# Side-chain substitutions in a minibinder against the protease Prp

The target was the ribosomal processing cysteine protease Prp from *Ligilactobacillus*.

Target sequence: MIHAKFTKKGDLITAFEMYGHAGYADSGFDIVCAAVSVLAINTVNSLEQLVKIEPLVVEDPTEGGFLRLEVGTKDLDKPGVQILLAALELGISDLVKQAEYQKYISLD

Starting binder sequence: RRIYFFVAVYEDGKEPIVFEYDEDDRLVGLAELYPDGSILIFLFDEDGRVKSKYFLDNNKIYKLN

Structure prediction before any mutation:
């Protein structure tokens, strides 16, 4: 199962992290992992290229993979940051609602 | 136990590609972002052949083959 988590400070999204643990070979996990990874990486690209900030990105490919995206306090109120982070949360929420794939992803 | 790794690669331009590998460093998946915002997902069998394709559009996954 892939675990996705958003960290918030008040109403502001400050960070996103994902990690997954595949217990058994299952195409549904591979599909959802690929989808979430592209959504997350596209969000990093958008923050860098459209908003012109440098978010902190941490990747750890060991034990089910790990990705963390974090926006520093100085950048949280810049135009576009909250919309982009909310769009990522919406995209992941829509995946969780898709009945065929919801067992492979948890939005914590 | 199966462990997935992913590697994001930026081609010349701006569209990311994600590669997924198992614990034996075999390619098990690939996802490409297209300019219209859709995502094409390839899954590979143990011989490296395309096993199936999926399409993510408007945050919903569709099976293509």
């Amino acid at each position: 199962m892939i675990h996705a988590k958003f960290t918030k400070k008040g109403d502001l999204i400050t960070a996103f992290e994902m990690y997954g643990h595949a217990g058994y070979a299952d195409s549904g996990f591979d599909i959802v992992c690929a989808a979430v990874s592209v959504l997350a990486i596209n969000t990093v690209n958008s923050l860098e290229q459209l908003v012109k900030i440098e978010p902190l990105v941490v990747e750890d490919p060991t034990e089910g993979g790990f990705l963390r995206l974090e926006v520093g306090t100085k950048d949280l109120d810049k135009p576009g940051v909250q919309i982009l982070l909310a769009a990522l949360e919406l995209g992941i929420s829509d995946l969780v609602k898709q009945a065929e794939y919801q067992k492979y992803i948890s939005l914590d | 136990r199966r462990i997935y790794f992913f590697v994001a690669v930026y081609e010349d331009g701006k569209e990311p590609i994600v590669f997924e590998y198992d614990e034996d460093d075999r390619l098990v998946g690939l996802a490409e972002l297209y300019p219209d915002g859709s995502i094409l997902i390839f899954l590979f069998d143990e011989d490296g052949r395309v096993k199936s394709k999926y399409f993510l559009d408007n945050n919903k996954i569709y099976k293509l083959n």

All structures were computed, and every statement about binding is a prediction from a modelled interface rather than a measurement.

## 1. Positions 15 and 55

Changing binder glutamate 15 and phenylalanine 55 both to leucine likely favored complex formation. The starting design could not be placed reliably on Prp, and neither leucine made a lasting target contact, so the contacts did not explain the gain. This variant became the template, the best design so far and the basis for further substitutions.

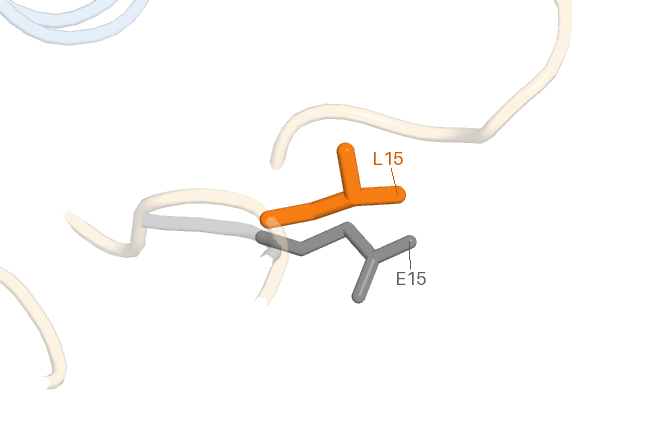
Glutamate 15 to leucine, with the old side chain gray and the new one orange; target residues, blue in close-ups, are too distant to be drawn here. Throughout, dashed lines are the polar contacts of just the one model drawn; the text goes by what most predictions agree on, which may be fewer bonds.

## 2. Positions 6, 29 and 43

Within the binder, changing phenylalanine 6 to methionine, glycine 29 to isoleucine and leucine 43 to glutamine increased predicted affinity. Ile29, on strand 3, reached target Asp30, which glycine had not engaged. Gln43 lost leucine's packing against target Asp30 and Ile31 and only grazed Ser27, while Met6 made no stable contact. The added bulk at 29 may have helped, although it was not tested alone. All three substitutions were retained.

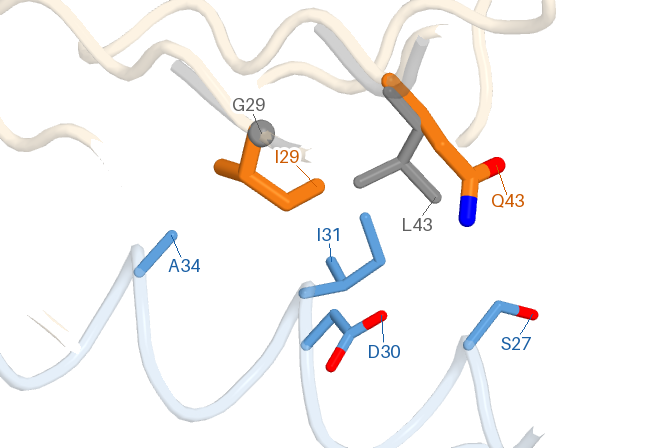
Leucine 43 to glutamine and glycine 29 to isoleucine, with target Ser27, Asp30, Ile31 and Ala34.

## 3. Position 1

With arginine 1 changed to serine, the binder was predicted to bind like the template. The terminal arginine had only brushed target Gly23, and serine was similarly loose beside Ala22 and Gly23. The template was unchanged.

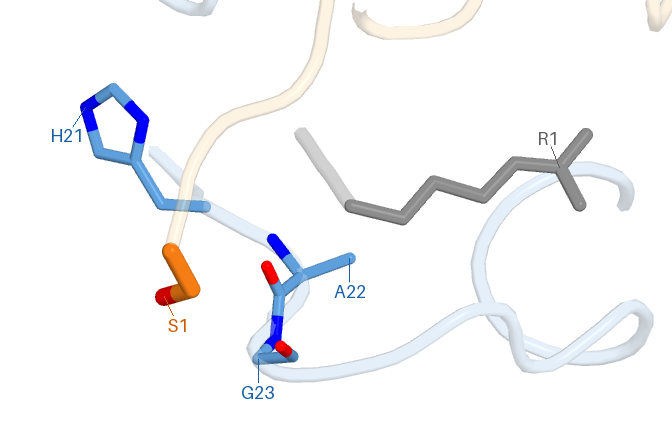
Arginine 1 to serine near target His21, Ala22 and Gly23, with the old binder superposed on the new pose.

## 4. Position 62

Changing binder tyrosine 62 to threonine likely left complex formation unaffected. Neither side chain engaged Prp steadily from this site on strand 6, and the loss of contact between binder Ile41 and target Ala34 had no evident cost. Tyr62 was kept.

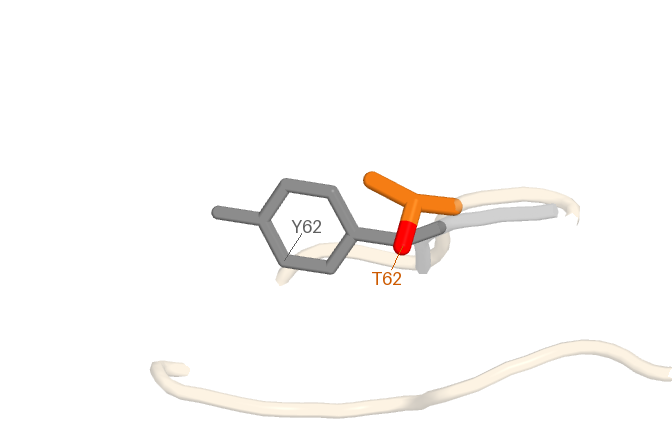
Tyrosine 62 to threonine, with no target residue near enough to draw.

## 5. Positions 5 and 31

Changing phenylalanine 5 to glutamine and alanine 31 to isoleucine decreased the binder's predicted affinity. Phe5, on strand 1, had rested against a largely nonpolar target patch including Met18, Cys33, Phe66 and Leu67, which the polar glutamine did not hold. Binder Ile31 fitted more closely against target Ala34 and Val38, but the pose shifted and binder Val7 and Pro16 lost target Ile41. These losses plausibly outweighed the new packing, and both substitutions were discarded.

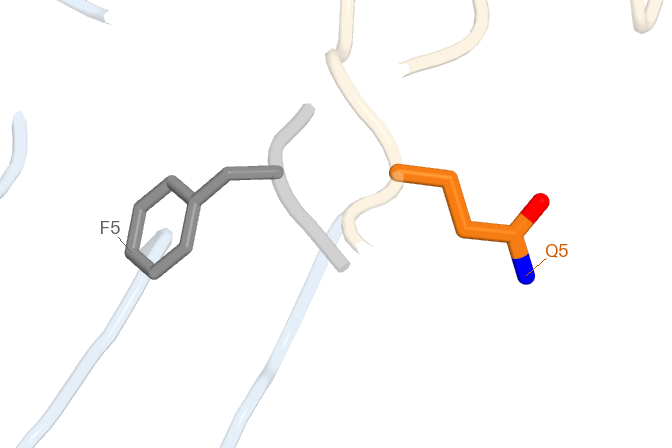
Phenylalanine 5 to glutamine, with the old binder superposed on the new pose and no target residue near enough to draw.

## 6. Positions 4, 33 and 56

Carrying tyrosine 4 to arginine, leucine 33 to valine and leucine 56 to alanine, the binder was predicted to bind far worse than the template. No reliable docking remained. Leu33 had lain against target Asn42, and Leu56 against target Ala35 and Leu39, whereas Tyr4 had only skimmed a loop. Shortening both leucines may have removed needed packing, though the effects were not separated. The variant was dropped.

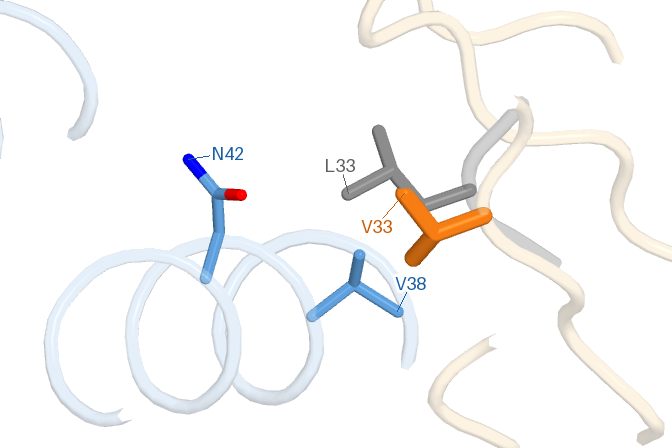
Leucine 33 to valine, with target Val38 and Asn42.

## 7. Position 20

Changing binder glutamate 20 to phenylalanine likely favored complex formation. Glu20, on strand 2, had hydrogen bonded to the backbone of target Ala34 but held its negative charge near target Asp30. Phenylalanine instead covered Ala34, Ser37 and Val38 on the target helix. Relieving repulsion and burying this uncharged surface probably more than repaid the lost bond. The pose also shifted, bringing binder Met6 onto target Ser37, Ile41 and Glu59 and taking binder Phe5 off target Cys33 and Gly65. Phe20 entered the template.

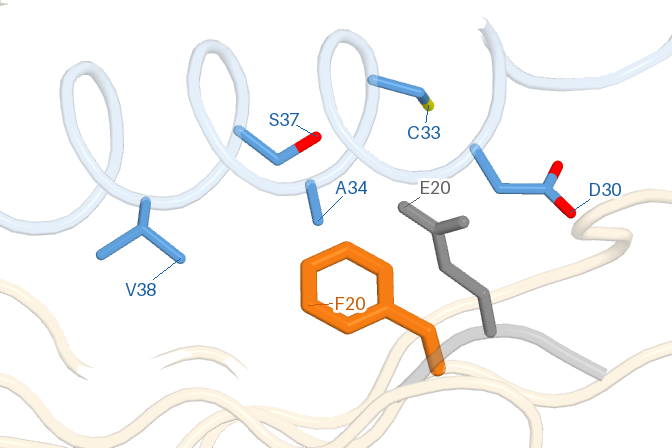
Glutamate 20 to phenylalanine, with target Asp30, Cys33, Ala34, Ser37 and Val38.

## 8. Positions 5 and 60

Within the binder, changing phenylalanine 5 to tyrosine and lysine 60 to arginine raised predicted affinity. Marginal contacts became fuller, with Tyr5 against target Pro61 and Arg60 against target Gln98. Each substitution preserved aromatic or basic character while adding reach, which may have improved the fit. Binder Tyr10, Pro16 and Ile61 also gained packing. Both substitutions were carried forward.

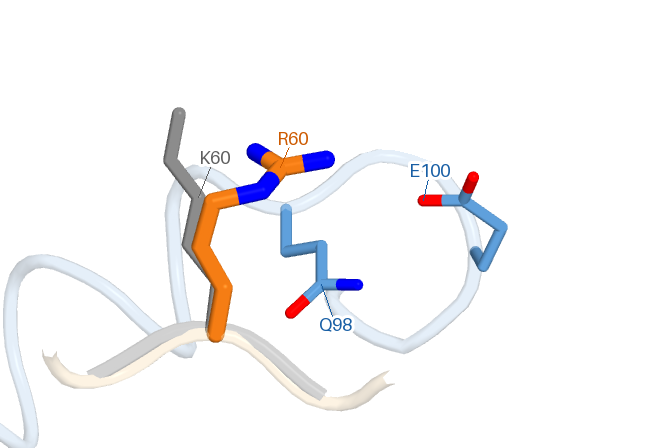
Lysine 60 to arginine, with target Gln98 and Glu100.

## 9. Positions 4, 20 and 33

With tyrosine 4 changed to glutamate, phenylalanine 20 to proline and leucine 33 to aspartate, the binder was expected to bind far worse than the template. It could no longer be positioned with confidence. The original residues had covered target Pro61 and the helix between Ala34 and Asn42. Carboxylates are costly to bury and proline disrupts strand hydrogen bonding, so any of the three could have contributed. None was kept.

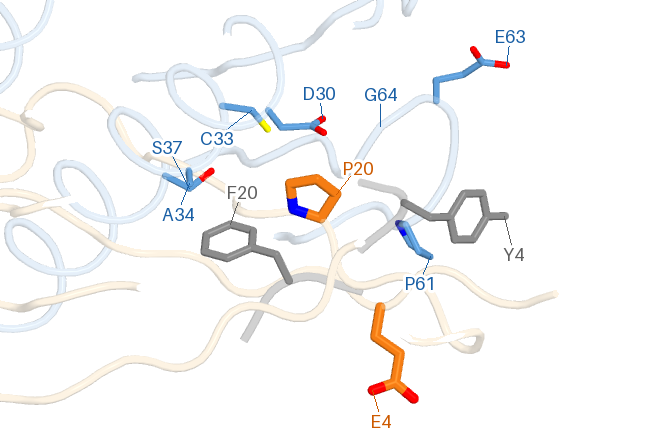
Phenylalanine 20 to proline and tyrosine 4 to glutamate, superposed on the earlier pose, near target Asp30, Ala34, Ser37, Pro61 and Glu63.

## 10. Position 61

Changing binder isoleucine 61 to leucine likely made little difference to complex formation. Leucine preserved the backbone hydrogen bond to target Gln98 and the packing against target Ile31 and Tyr101, which apparently sufficed without Ala35 and Leu95. The template kept Ile61.

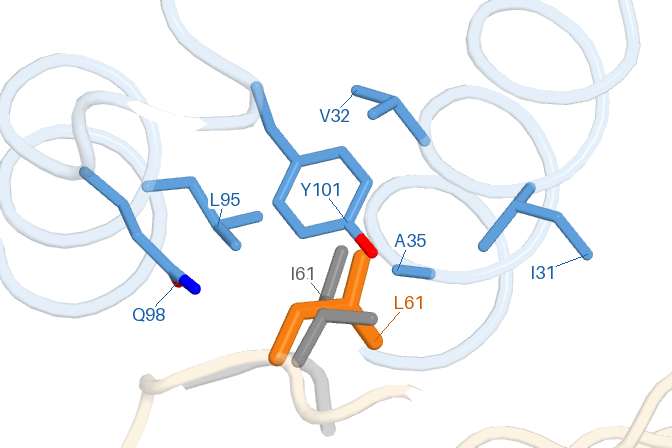
Isoleucine 61 to leucine, with target Ile31, Ala35, Leu95, Gln98 and Tyr101.

## 11. Positions 3, 10 and 39

Changing isoleucine 3 to histidine, tyrosine 10 to glutamine and isoleucine 39 to arginine sharply decreased the binder's predicted affinity. His3, in the terminal loop, gave up target Asp30 and Cys33, and Gln10 exchanged packing against target Ile41 for a hydrogen bond to Asn45. Arg39 still met target Val38 but brought a charge toward that nonpolar residue. Each substitution plausibly eroded hydrophobic complementarity, and the template stood.

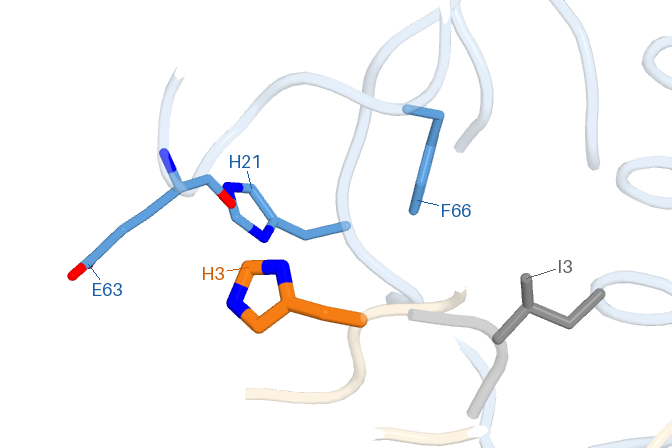
Isoleucine 3 to histidine near target His21, Glu63 and Phe66, with the old binder superposed on the new pose.

## 12. Positions 3 and 15

Carrying isoleucine 3 to leucine and leucine 15 to glycine, the binder was predicted to bind worse than the template. Leu3 held target Asp30 but not Cys33, and Gly15 lost a faint contact with target Asn45. Despite new hydrogen bonds elsewhere, binder Tyr10 and Pro16 parted from target Ile41 and Asn45, perhaps because glycine loosened the loop. Neither substitution was adopted.

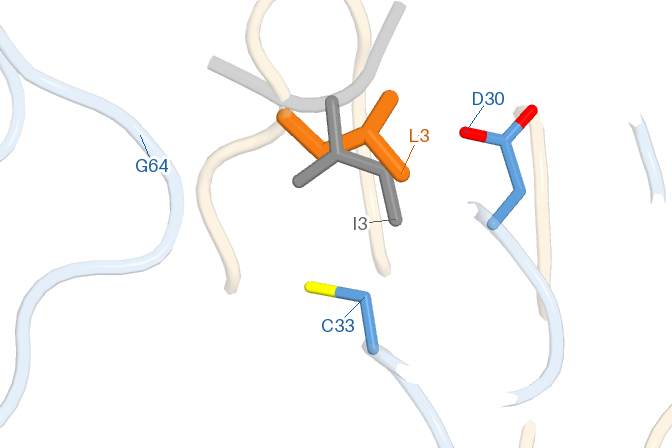
Isoleucine 3 to leucine, with target Asp30, Cys33 and Gly64.

## 13. Positions 59, 60 and 61

Changing binder asparagine 59 to serine, arginine 60 to tryptophan and isoleucine 61 to arginine likely disfavored complex formation strongly. The model yielded no dependable binding arrangement. Asn59 had hydrogen bonded to target Asp94, Arg60 had leaned on target Gln98, and Ile61 had sat among target Ile31, Ala35, Leu95 and Tyr101. A charge in that hydrophobic site was one plausible cause, though not an isolated one. The variant was rejected.

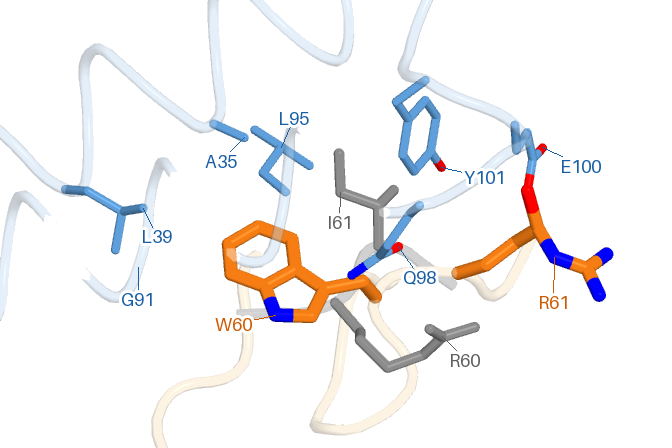
Isoleucine 61 to arginine and arginine 60 to tryptophan, with target Ala35, Leu95, Gln98 and Tyr101.

## 14. Positions 5, 41 and 60

Within the binder, changing tyrosine 5 to methionine, isoleucine 41 to alanine and arginine 60 to valine lowered predicted affinity. Met5 lost target Pro61, Ala41 no longer reached target Ala35, and Val60 only grazed target Gln98. The smaller side chains seemed to thin the interface at separate places, and none was retained.

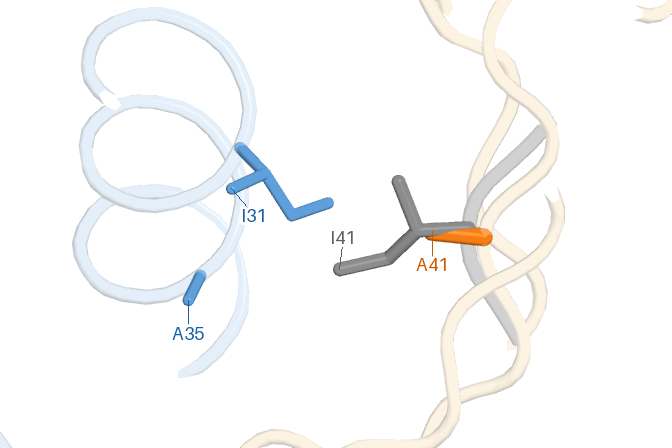
Isoleucine 41 to alanine, with target Ile31 and Ala35.

## 15. Positions 15 and 18

With leucine 15 changed to tyrosine and valine 18 to lysine, the binder was predicted to bind far worse than the template. Tyr15 made no persistent contact. Val18, on strand 2, had bridged target Val38 and Ile41, but lysine kept only Ile41, from which binder Ala8, Tyr10 and Pro16 withdrew. This suggested that charge suited the nonpolar helix face poorly, although Tyr15 may have contributed. Both substitutions were discarded.

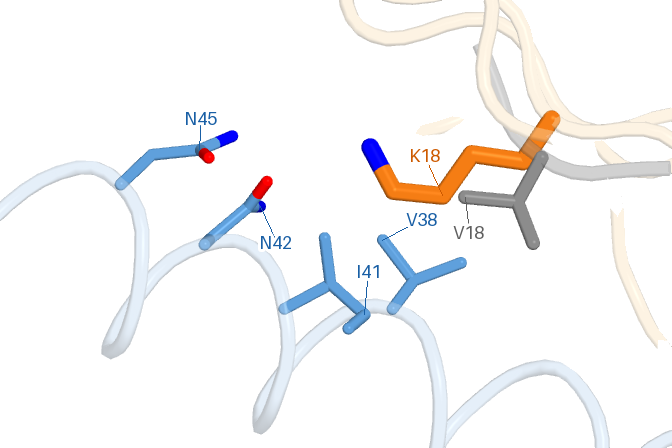
Valine 18 to lysine, with target Val38, Ile41, Asn42 and Asn45.

## 16. Positions 3 and 61

Changing binder isoleucine 3 to histidine and isoleucine 61 to leucine likely disfavored complex formation. His3 again lost target Asp30 and Cys33, while Leu61 kept most of isoleucine's contacts. Because Leu61 alone had been neutral on this template, histidine was the probable cause. The template was unchanged.

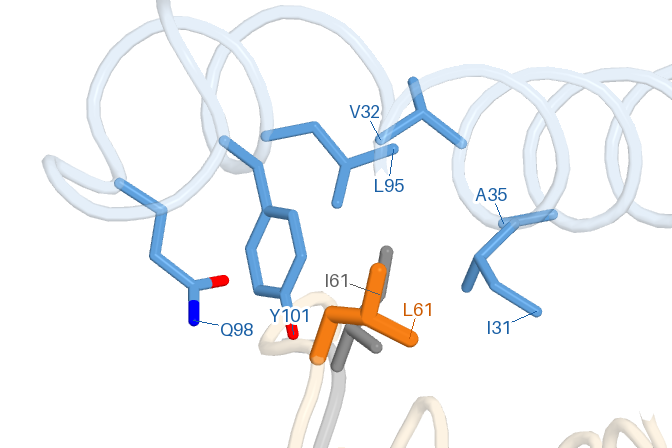
Isoleucine 61 to leucine, with target Ile31, Val32, Ala35, Leu95, Gln98 and Tyr101.

## 17. Positions 1, 17 and 61

Changing arginine 1 to serine, isoleucine 17 to arginine and isoleucine 61 to leucine increased the binder's predicted affinity. Where Arg1 had made only glancing contacts, Ser1 formed a main-chain hydrogen bond with target Tyr24, lay against Phe29 and hydrogen bonded to Asp30. The backbone of binder Arg2 also bonded to that aspartate. Arg17 made no steady contact, and Leu61 retained target Ile31, Gln98 and Tyr101.

Anchoring of the terminus was a plausible explanation, but Ser1 had been neutral on an earlier template, so any benefit apparently depended on context. All three substitutions were adopted.

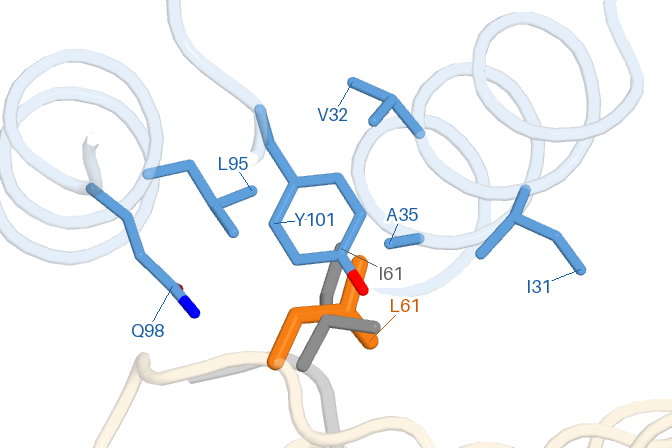
Isoleucine 61 to leucine, shown with target Ile31, Ala35, Leu95, Gln98 and Tyr101.

## 18. Position 63

Carrying lysine 63 to isoleucine, the binder was expected to bind like the template. Both side chains merely brushed target Tyr101, consistent with a peripheral position. Lys63 was kept.

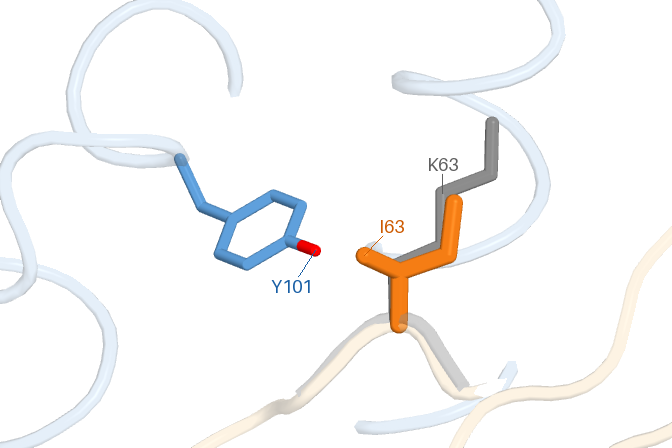
Lysine 63 to isoleucine, with target Tyr101.

## The final design and the preferences of Prp

The design from trial 17 was the best overall and was predicted to bind far better than the start, with a confidently modelled interface.

Final binder sequence: SRIYYMVAVYEDGKLPRVFFYDEDDRLVILAELYPDGSILIFQFDEDGRVKSKYLLDNNRLYKLN

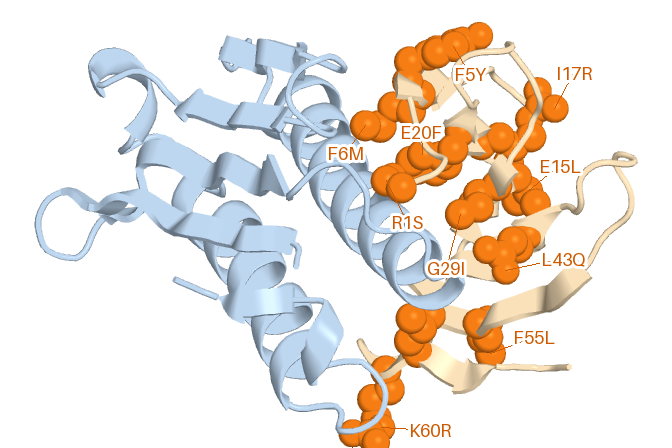
The final complex, with the target pale blue, the binder pale orange and side chains that differ from the start as orange spheres.

The predictions favored a largely hydrophobic sheet laid over the target's helical surface from Asp30 to Asn42. On the binder, aromatic Phe20 had the clearest individual support, surrounded by nonpolar Met6, Val18, Ile29, Leu33, Ile39, Ile41 and Leu56, with Gln43 and Tyr54 covering target Ile31. Around this core, the predictions favored isoleucine at binder position 3 and either isoleucine or leucine at 61. Hydrogen bonds lined the rim, from binder Ser1 and Arg2 to target Asp30, binder Tyr10 to target Asn42, and binder Asn59 to target Asp94.

The predictions disfavored an acidic residue at binder position 20, near target Asp30, and histidine at 3. On the less certain evidence of combined substitutions, they also argued against charges at binder positions 18, 33, 39 and 61, proline at 20, and smaller side chains at 33, 41 and 56.